Mutations in a minibinder against an Acetobacteraceae DUF1826 domain-containing protein

Target sequence: MPNVTPSDACLTRREIQLLVDCKPVRAPGHAMAMSRRVLPDRLRQAAHRHLATGPRLIVARGTFASIDTAVRQAFTAETQMLLEDMRILAQTFQSISGHDALRVRLERVVSDSCRKFHVDCVDLRLLCTYCGPGVQWTRDEGRTIAEAEPGAVVFLKGRCAPNWREDDTLRHRSPPLSVLPEGDRMRLLLTVDAADACGASADEPLVIAA

Starting binder, 68 residues: MLDRLRFLSDILKVLNDPALGGDPQVIRSLVQIAETGRIDPRDRARLSPEGRAALDRFARRYREAYRR

Backbone model:
């Protein structure tokens, strides 16, 4: 019997690891799950290329298939590995969350959004920072603060989750960029939500902005 | 052609089964199927009867999807 070796075998292994690491977020008492990743050099290079020369904002809503088709125009031969990773993460979110329609946002963040630690008004949210500092979280009202490494996949349970617990202490925020040297005040942030997250209308299925 | 959403859904069903999903041997076997389409016979022998049945079915579906 010939071995089946799909062209994406390593990506499939990474998807299994993502599921193992992140599926606990749907369990009661788990407000967060994270999968730490060592990004391949080609993916890291694609992310930096996109940060330098790609659109500053991509937002797409719909089924996975319609999102995949719609966002392809924003990527080049040099950034295909980033597009492929986004597809993996969106599919992982769809599988864990159970949502049929998604909202995918890839954004170059340059502003200082030093916000208070909070919980989002969503069911579930996936975050991945490909470049720059990742999401920060605390379980003790800011006495100790952790930060996601670039490439880590973070699932955060929101207030609308069926098993959200009001006494959960986990809070998160965007990292303050103003504490970094000026040339380092930049993030490439992927966010994946259910399609109706943030109250956005289905009338805006695709936004690509330079 | 591999249907990734169906594949991921099938993996998640195995991982969510209390009898299977906590077993490191099951996780290793899922990785083997993803890489080669098959389970190493020695690893398969270490699975429970329920684990072998579930992973054999999964491997068959994986090979069928890929050969298309």
């Amino acid at each position: 019997m010939p071995n089946v070796t799909p062209s994406d075998a390593c990506l499939t292994r990474r998807e299994i690891q993502l599921l193992v690491d992140c599926k606990p977020v749907r369990a009661p008492g788990h407000a967060m799950a994270m999968s730490r990743r060592v990004l391949p050099d080609r993916l890291r290079q694609a992310a930096h290329r996109h940060l330098a020369t790609g659109p500053r904002l991509i937002v797409a809503r719909g089924t996975f298939a319609s999102i995949d088709t719609a966002v392809r125009q924003a990527f080049t031969a040099e950034t295909q590995m980033l597009l492929e990773d986004m597809r993996i993460l969106a599919q992982t979110f769809q599988s864990i969350s159970g949502h049929d329609a998604l909202r995918v946002r890839l954004e170059r963040v340059v502003s200082d959004s030093c916000r208070k630690f909070h919980v989002d008004c969503v069911d579930l949210r996936l975050l991945c920072t490909y470049c720059g500092p990742g999401v920060q979280w605390t379980r003790d009202e800011g006495r100790t603060i952790a930060e996601a490494e670039p490439g880590a996949v973070v699932f955060l349970k929101g207030r609308c989750a069926p098993n959200w617990r009001e006494d959960d202490t986990l809070r998160h925020r965007s990292p303050p960029l103003s504490v970094l040297p000026e040339g380092d005040r930049m993030r490439l942030l992927l966010t994946v939500d259910a399609a109706d997250a943030c109250g956005a209308s289905a009338d805006e299925p695709l936004v690509i902005a330079a | 052609m591999l249907d990734r959403l169906r594949f991921l859904s099938d993996i998640l069903k195995v991982l969510n089964d209390p009898a299977l999903g906590g077993d490191p041997q099951v996780i290793r076997s899922l990785v083997q199927i993803a890489e080669t389409g098959r389970i190493d016979p020695r690893d398969r022998a270490r699975l429970s009867p329920e684990g072998r049945a579930a992973l054999d079915r999964f491997a068959r579906r994986y090979r069928e999807a890929y050969r298309r």

The site on the DUF1826 protein combines a helical face bearing R13, I16, L19, V20 and K23, a second helical stretch from Q91 to I96, and an N-terminal loop. All structures and effects on binding are computed predictions, not measurements. Each mutant is compared with the parent sequence, the best design up to that point. Below, residues belong to the binder unless identified as the target's.

In the E35→Y variant, the predicted interaction with the target is weakened. E35, on helix 2, forms a salt bridge with target R13. Tyrosine lacks the charge for this pairing, a plausible cause, although the mutant cannot be placed reliably on the target.

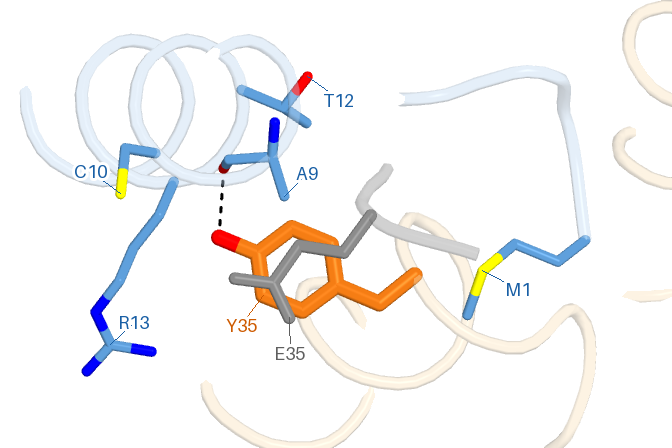
E35→Y near target T12 and R13, with the old side chain gray, the new one orange and target residues blue. Dashes in these pictures mark polar contacts in a single prediction; the text follows the consensus of the predictions, so the two can differ.

The Y66→E substitution is about neutral for predicted affinity. Y66, on helix 4, rests against target V4, whereas glutamate finds no lasting partner. This loop contact appears to contribute little here, and the parent sequence stays unchanged.

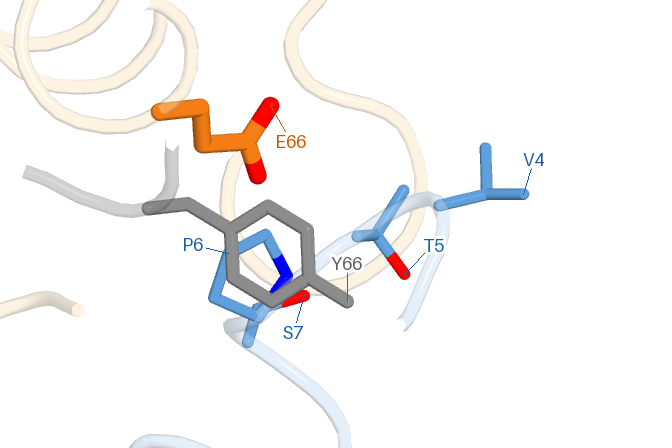
Y66→E near target V4, T5, P6 and S7.

L5→Q is flagged as making little difference to predicted affinity. L5, on helix 1, lies against target Q91 and Q94. Glutamine keeps the latter contact and hydrogen bonds to target S95, apparently an even trade on this polar patch. The mutant is not adopted.

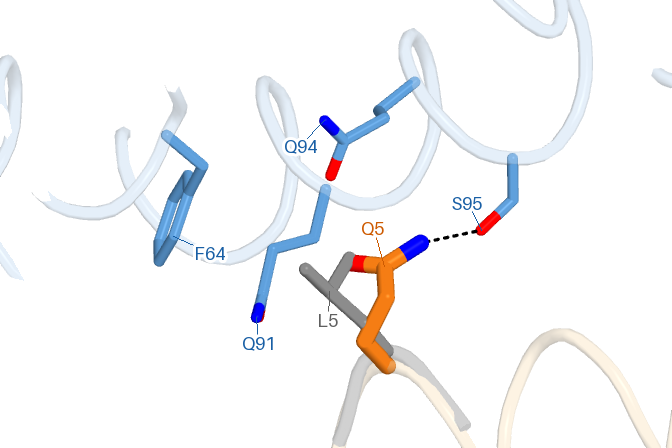
L5→Q near target Q91, Q94 and S95.

With L15→P applied, binding is expected to be greatly reduced. L15, on helix 1, sits against target L19, V20 and K23 and makes a backbone hydrogen bond to that lysine. The mutant has no dependable binding geometry; proline probably distorts the helix and removes nonpolar contact.

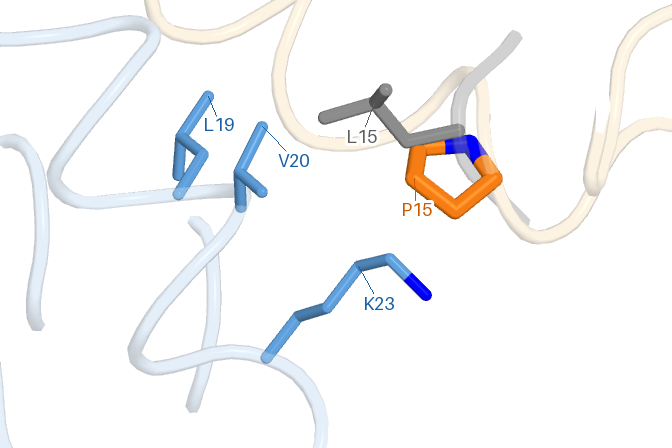
L15→P, overlaid on the parent's pose, near target L19, V20 and K23.

After L12→I, the computed affinity is lower. L12, on helix 1, bridges the target's helical stretches, touching target L19, K23, S95 and I96. The mutant's placement is uncertain, but isoleucine is similarly hydrophobic, so its branching next to the backbone may be what fits poorly.

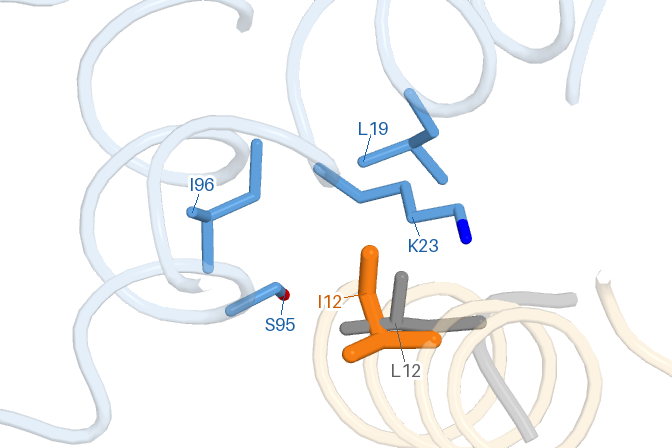
L12→I near target L19, K23, S95 and I96.

The L15→Y variant is predicted to perform far worse than the parent sequence. Leucine's fit against target L19, V20 and K23 gives way to an unreliable complex. Together with the proline result, this suggests that the position depends on leucine's size and shape.

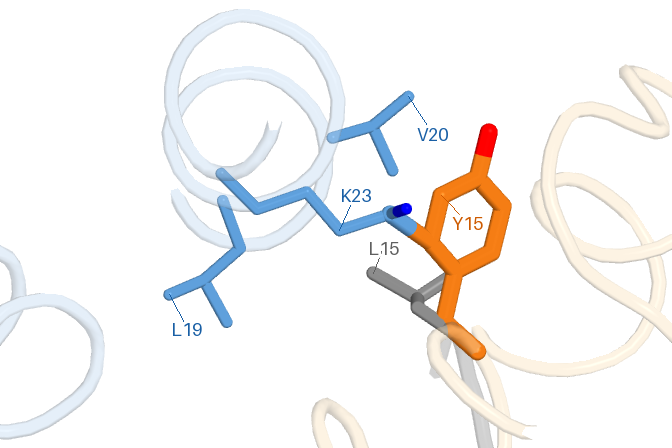
L15→Y near target L19, V20 and K23.

In the A34→V variant, the modelled interaction is greatly strengthened. A34, on helix 2, only grazes target I16, while valine nestles against target L11, T12 and I16, probably filling space that alanine leaves empty. Y62 also gains contact with target L11, and Y66 with target C10, while R4 no longer rests against target Q91. This mutant becomes the parent sequence.

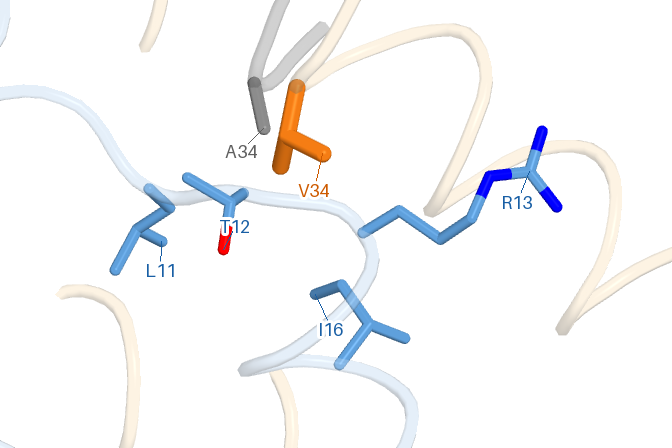
A34→V near target L11, T12, R13 and I16.

The F7→L substitution sharply reduces predicted affinity. F7, on helix 1, merely brushes target L11, and leucine makes no persistent contact. R4 regains contact with target Q91 but loses a hydrogen bond to the backbone of target C10, and Y62 loses its packing and hydrogen bond with target L11. In this parent, the ring may help its neighbours hold the target's loop.

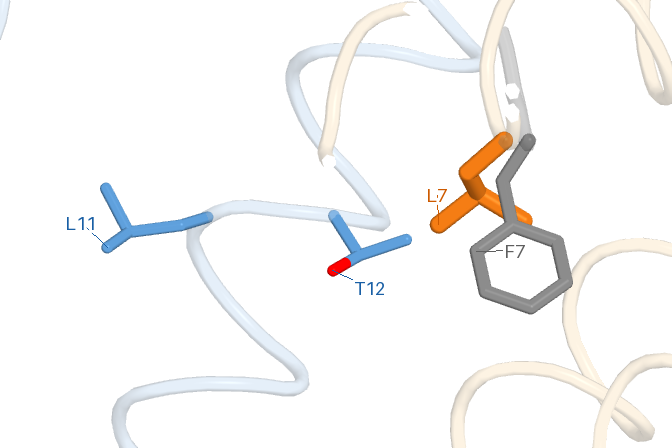
F7→L near target L11 and T12.

G22→D registers as roughly neutral for computed affinity. Neither glycine nor aspartate at this loop position engages the target consistently, and the parent sequence is retained.

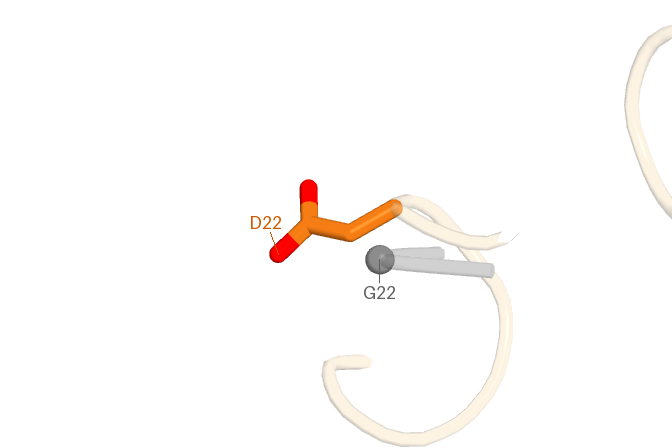
G22→D, with no target residue close enough to be drawn.

With L5→Q, L12→M and G22→D applied together, binding is expected to be enhanced. Q5 only skims target Q91 and Q94. M12 keeps leucine's contacts with target L19, S95 and I96 but releases target K23, which now forms a salt bridge with D22. Y66 gains contact with target V4, while L8 and I11 lose theirs with target L19. Flexible methionine may leave the lysine free to pair with aspartate, but L12→M is not tested alone. All three mutations enter the parent sequence.

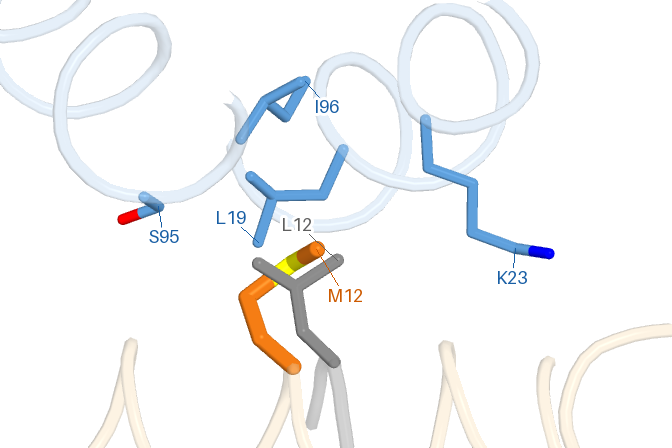
L12→M near target L19, K23, S95 and I96.

After L15→W, Y62→M and Y66→S, the predicted affinity is much lower. In the parent, L15 meets target L19, V20 and K23, Y62 touches target C10 and L11 and hydrogen bonds to their backbone, and Y66 lies against target V4 and C10. The mutant cannot be positioned with confidence. Excess bulk at position 15 would agree with L15→Y, but losing the tyrosines may also contribute.

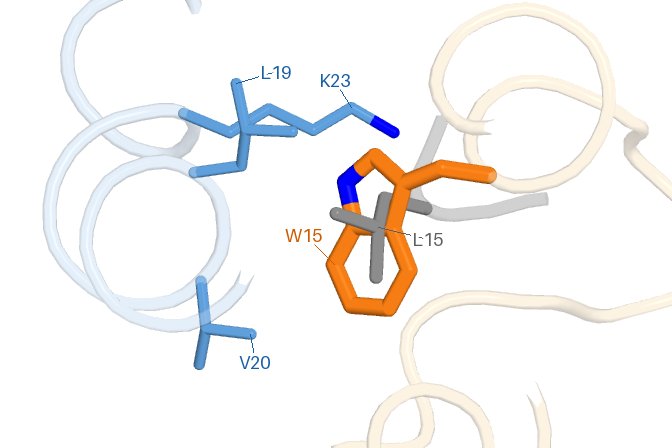
L15→W near target L19, V20 and K23.

The variant carrying S9→D, I11→T and V31→A is predicted to perform far worse than the parent sequence. Position 9 has no stable partner before or after. Position 11, on helix 1, shifts from target I16 to L19, and position 31, on helix 2, keeps target R13 but loses target I16. Uncovering that hydrophobic residue from both helices is a likely explanation.

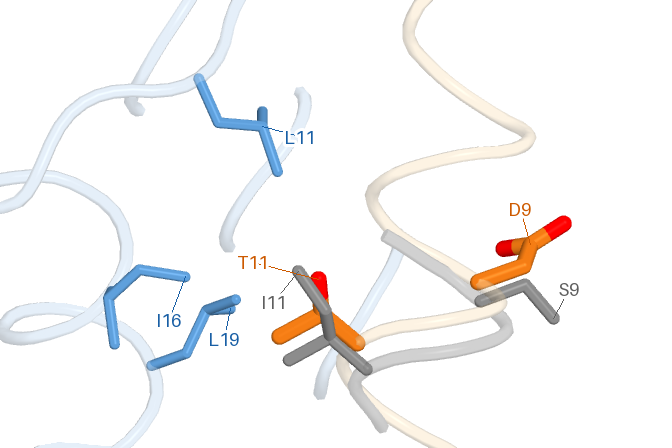
I11→T and S9→D, with target L11, I16 and L19.

In the variant with M1→S, F7→L and S9→D, the modelled interaction is about preserved. M1's contact with target F64 gives way to a faint one with target Q91, and F7's with target C10 to a faint one with target L11. However, D9 and Q5 hydrogen bond to target S95, R4 meets target Q91, and Q5 meets target Q94. These gains may offset the losses, and the parent sequence stays.

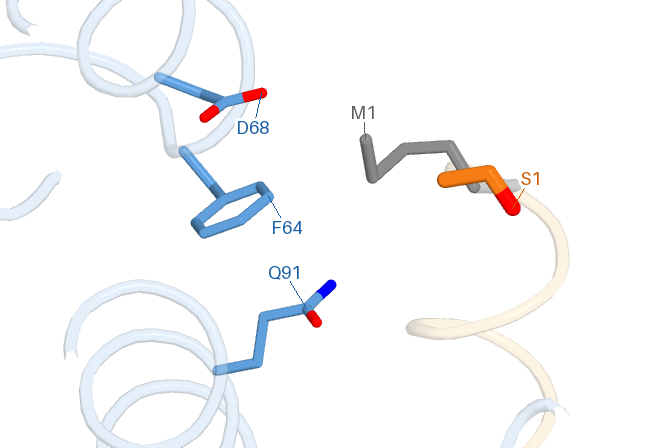
M1→S near target F64, D68 and Q91.

The I11→T substitution alone reduces predicted affinity. Isoleucine presses against target I16, whereas the smaller, more polar threonine only grazes target L11, I16 and L19. F7 gains contact with target L11 as Y62 loses it. The decline is smaller than when S9→D and V31→A accompany this mutation, suggesting that one or both add a cost.

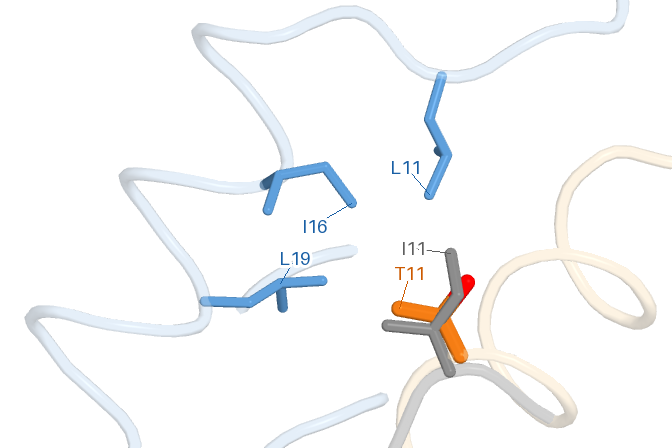
I11→T near target L11, I16 and L19.

M1→S, F7→L and R28→E together are flagged as leaving predicted affinity about unchanged. Position 1 trades target F64 for a light touch on target D8, and position 7 trades target C10 for a light touch on target L11. Position 28, on helix 2, has no lasting contact in either form. The contacts do not explain why F7→L is tolerated here, and the mutations are not carried forward.

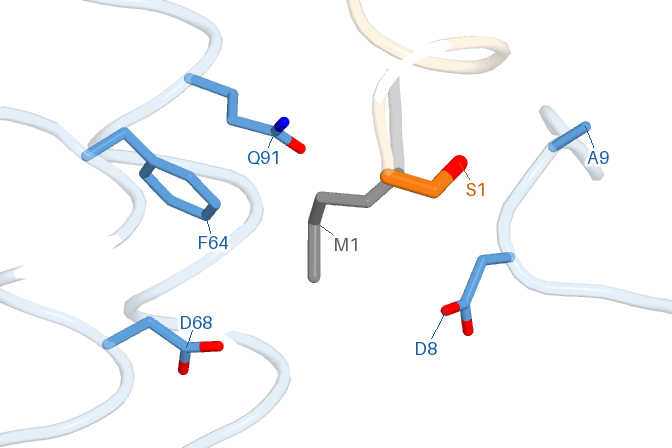
M1→S near target D8, F64 and Q91.

With Q5→F, V34→A and Y66→W applied, binding is expected to be greatly reduced. F5 lies against target Q94, A34 retains target I16 but loses target L11 and T12, and W66 gives up target V4 and C10. Reversing the favourable A34→V mutation probably contributes, although the three effects are not separated.

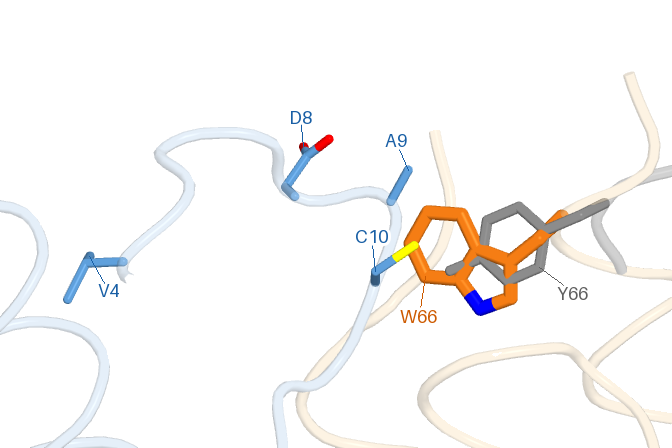
Y66→W near target V4, D8, A9 and C10.

The best design overall carries L5→Q, L12→M, G22→D and A34→V. Its interface is modelled with confidence, and it is predicted to bind far better than the starting binder.

Final sequence: MLDRQRFLSDIMKVLNDPALGDDPQVIRSLVQIVETGRIDPRDRARLSPEGRAALDRFARRYREAYRR

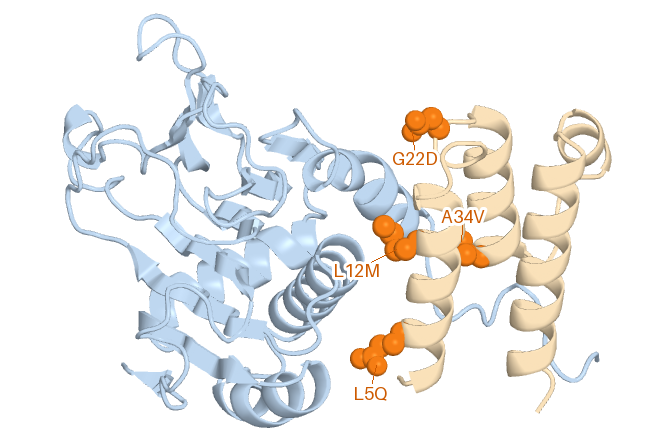
The final complex, with the target pale blue, the binder pale orange and side chains that differ from the start as orange spheres.

The predictions favor closely fitting nonpolar side chains along the target's helical face: isoleucine at 11 against target I16, supported by V31, and leucine at 15 against target L19 and V20, supported by I27. Valine at 34, which reaches from target I16 to the adjoining loop, gives the clearest individual gain. Position 12 suits leucine, or methionine in combination with Q5 and D22. Around this core, acidic E35 and D22 pair with target R13 and K23, while R4 and Y62 hydrogen bond to the backbone of the target's loop, and R4 also pairs with target E15.

The predictions disfavor proline or large aromatics at 15, isoleucine at 12, threonine at 11, alanine at 34 and tyrosine in place of the acid at 35. Phenylalanine is the safer choice at 7, where leucine's effect depends on the surrounding sequence.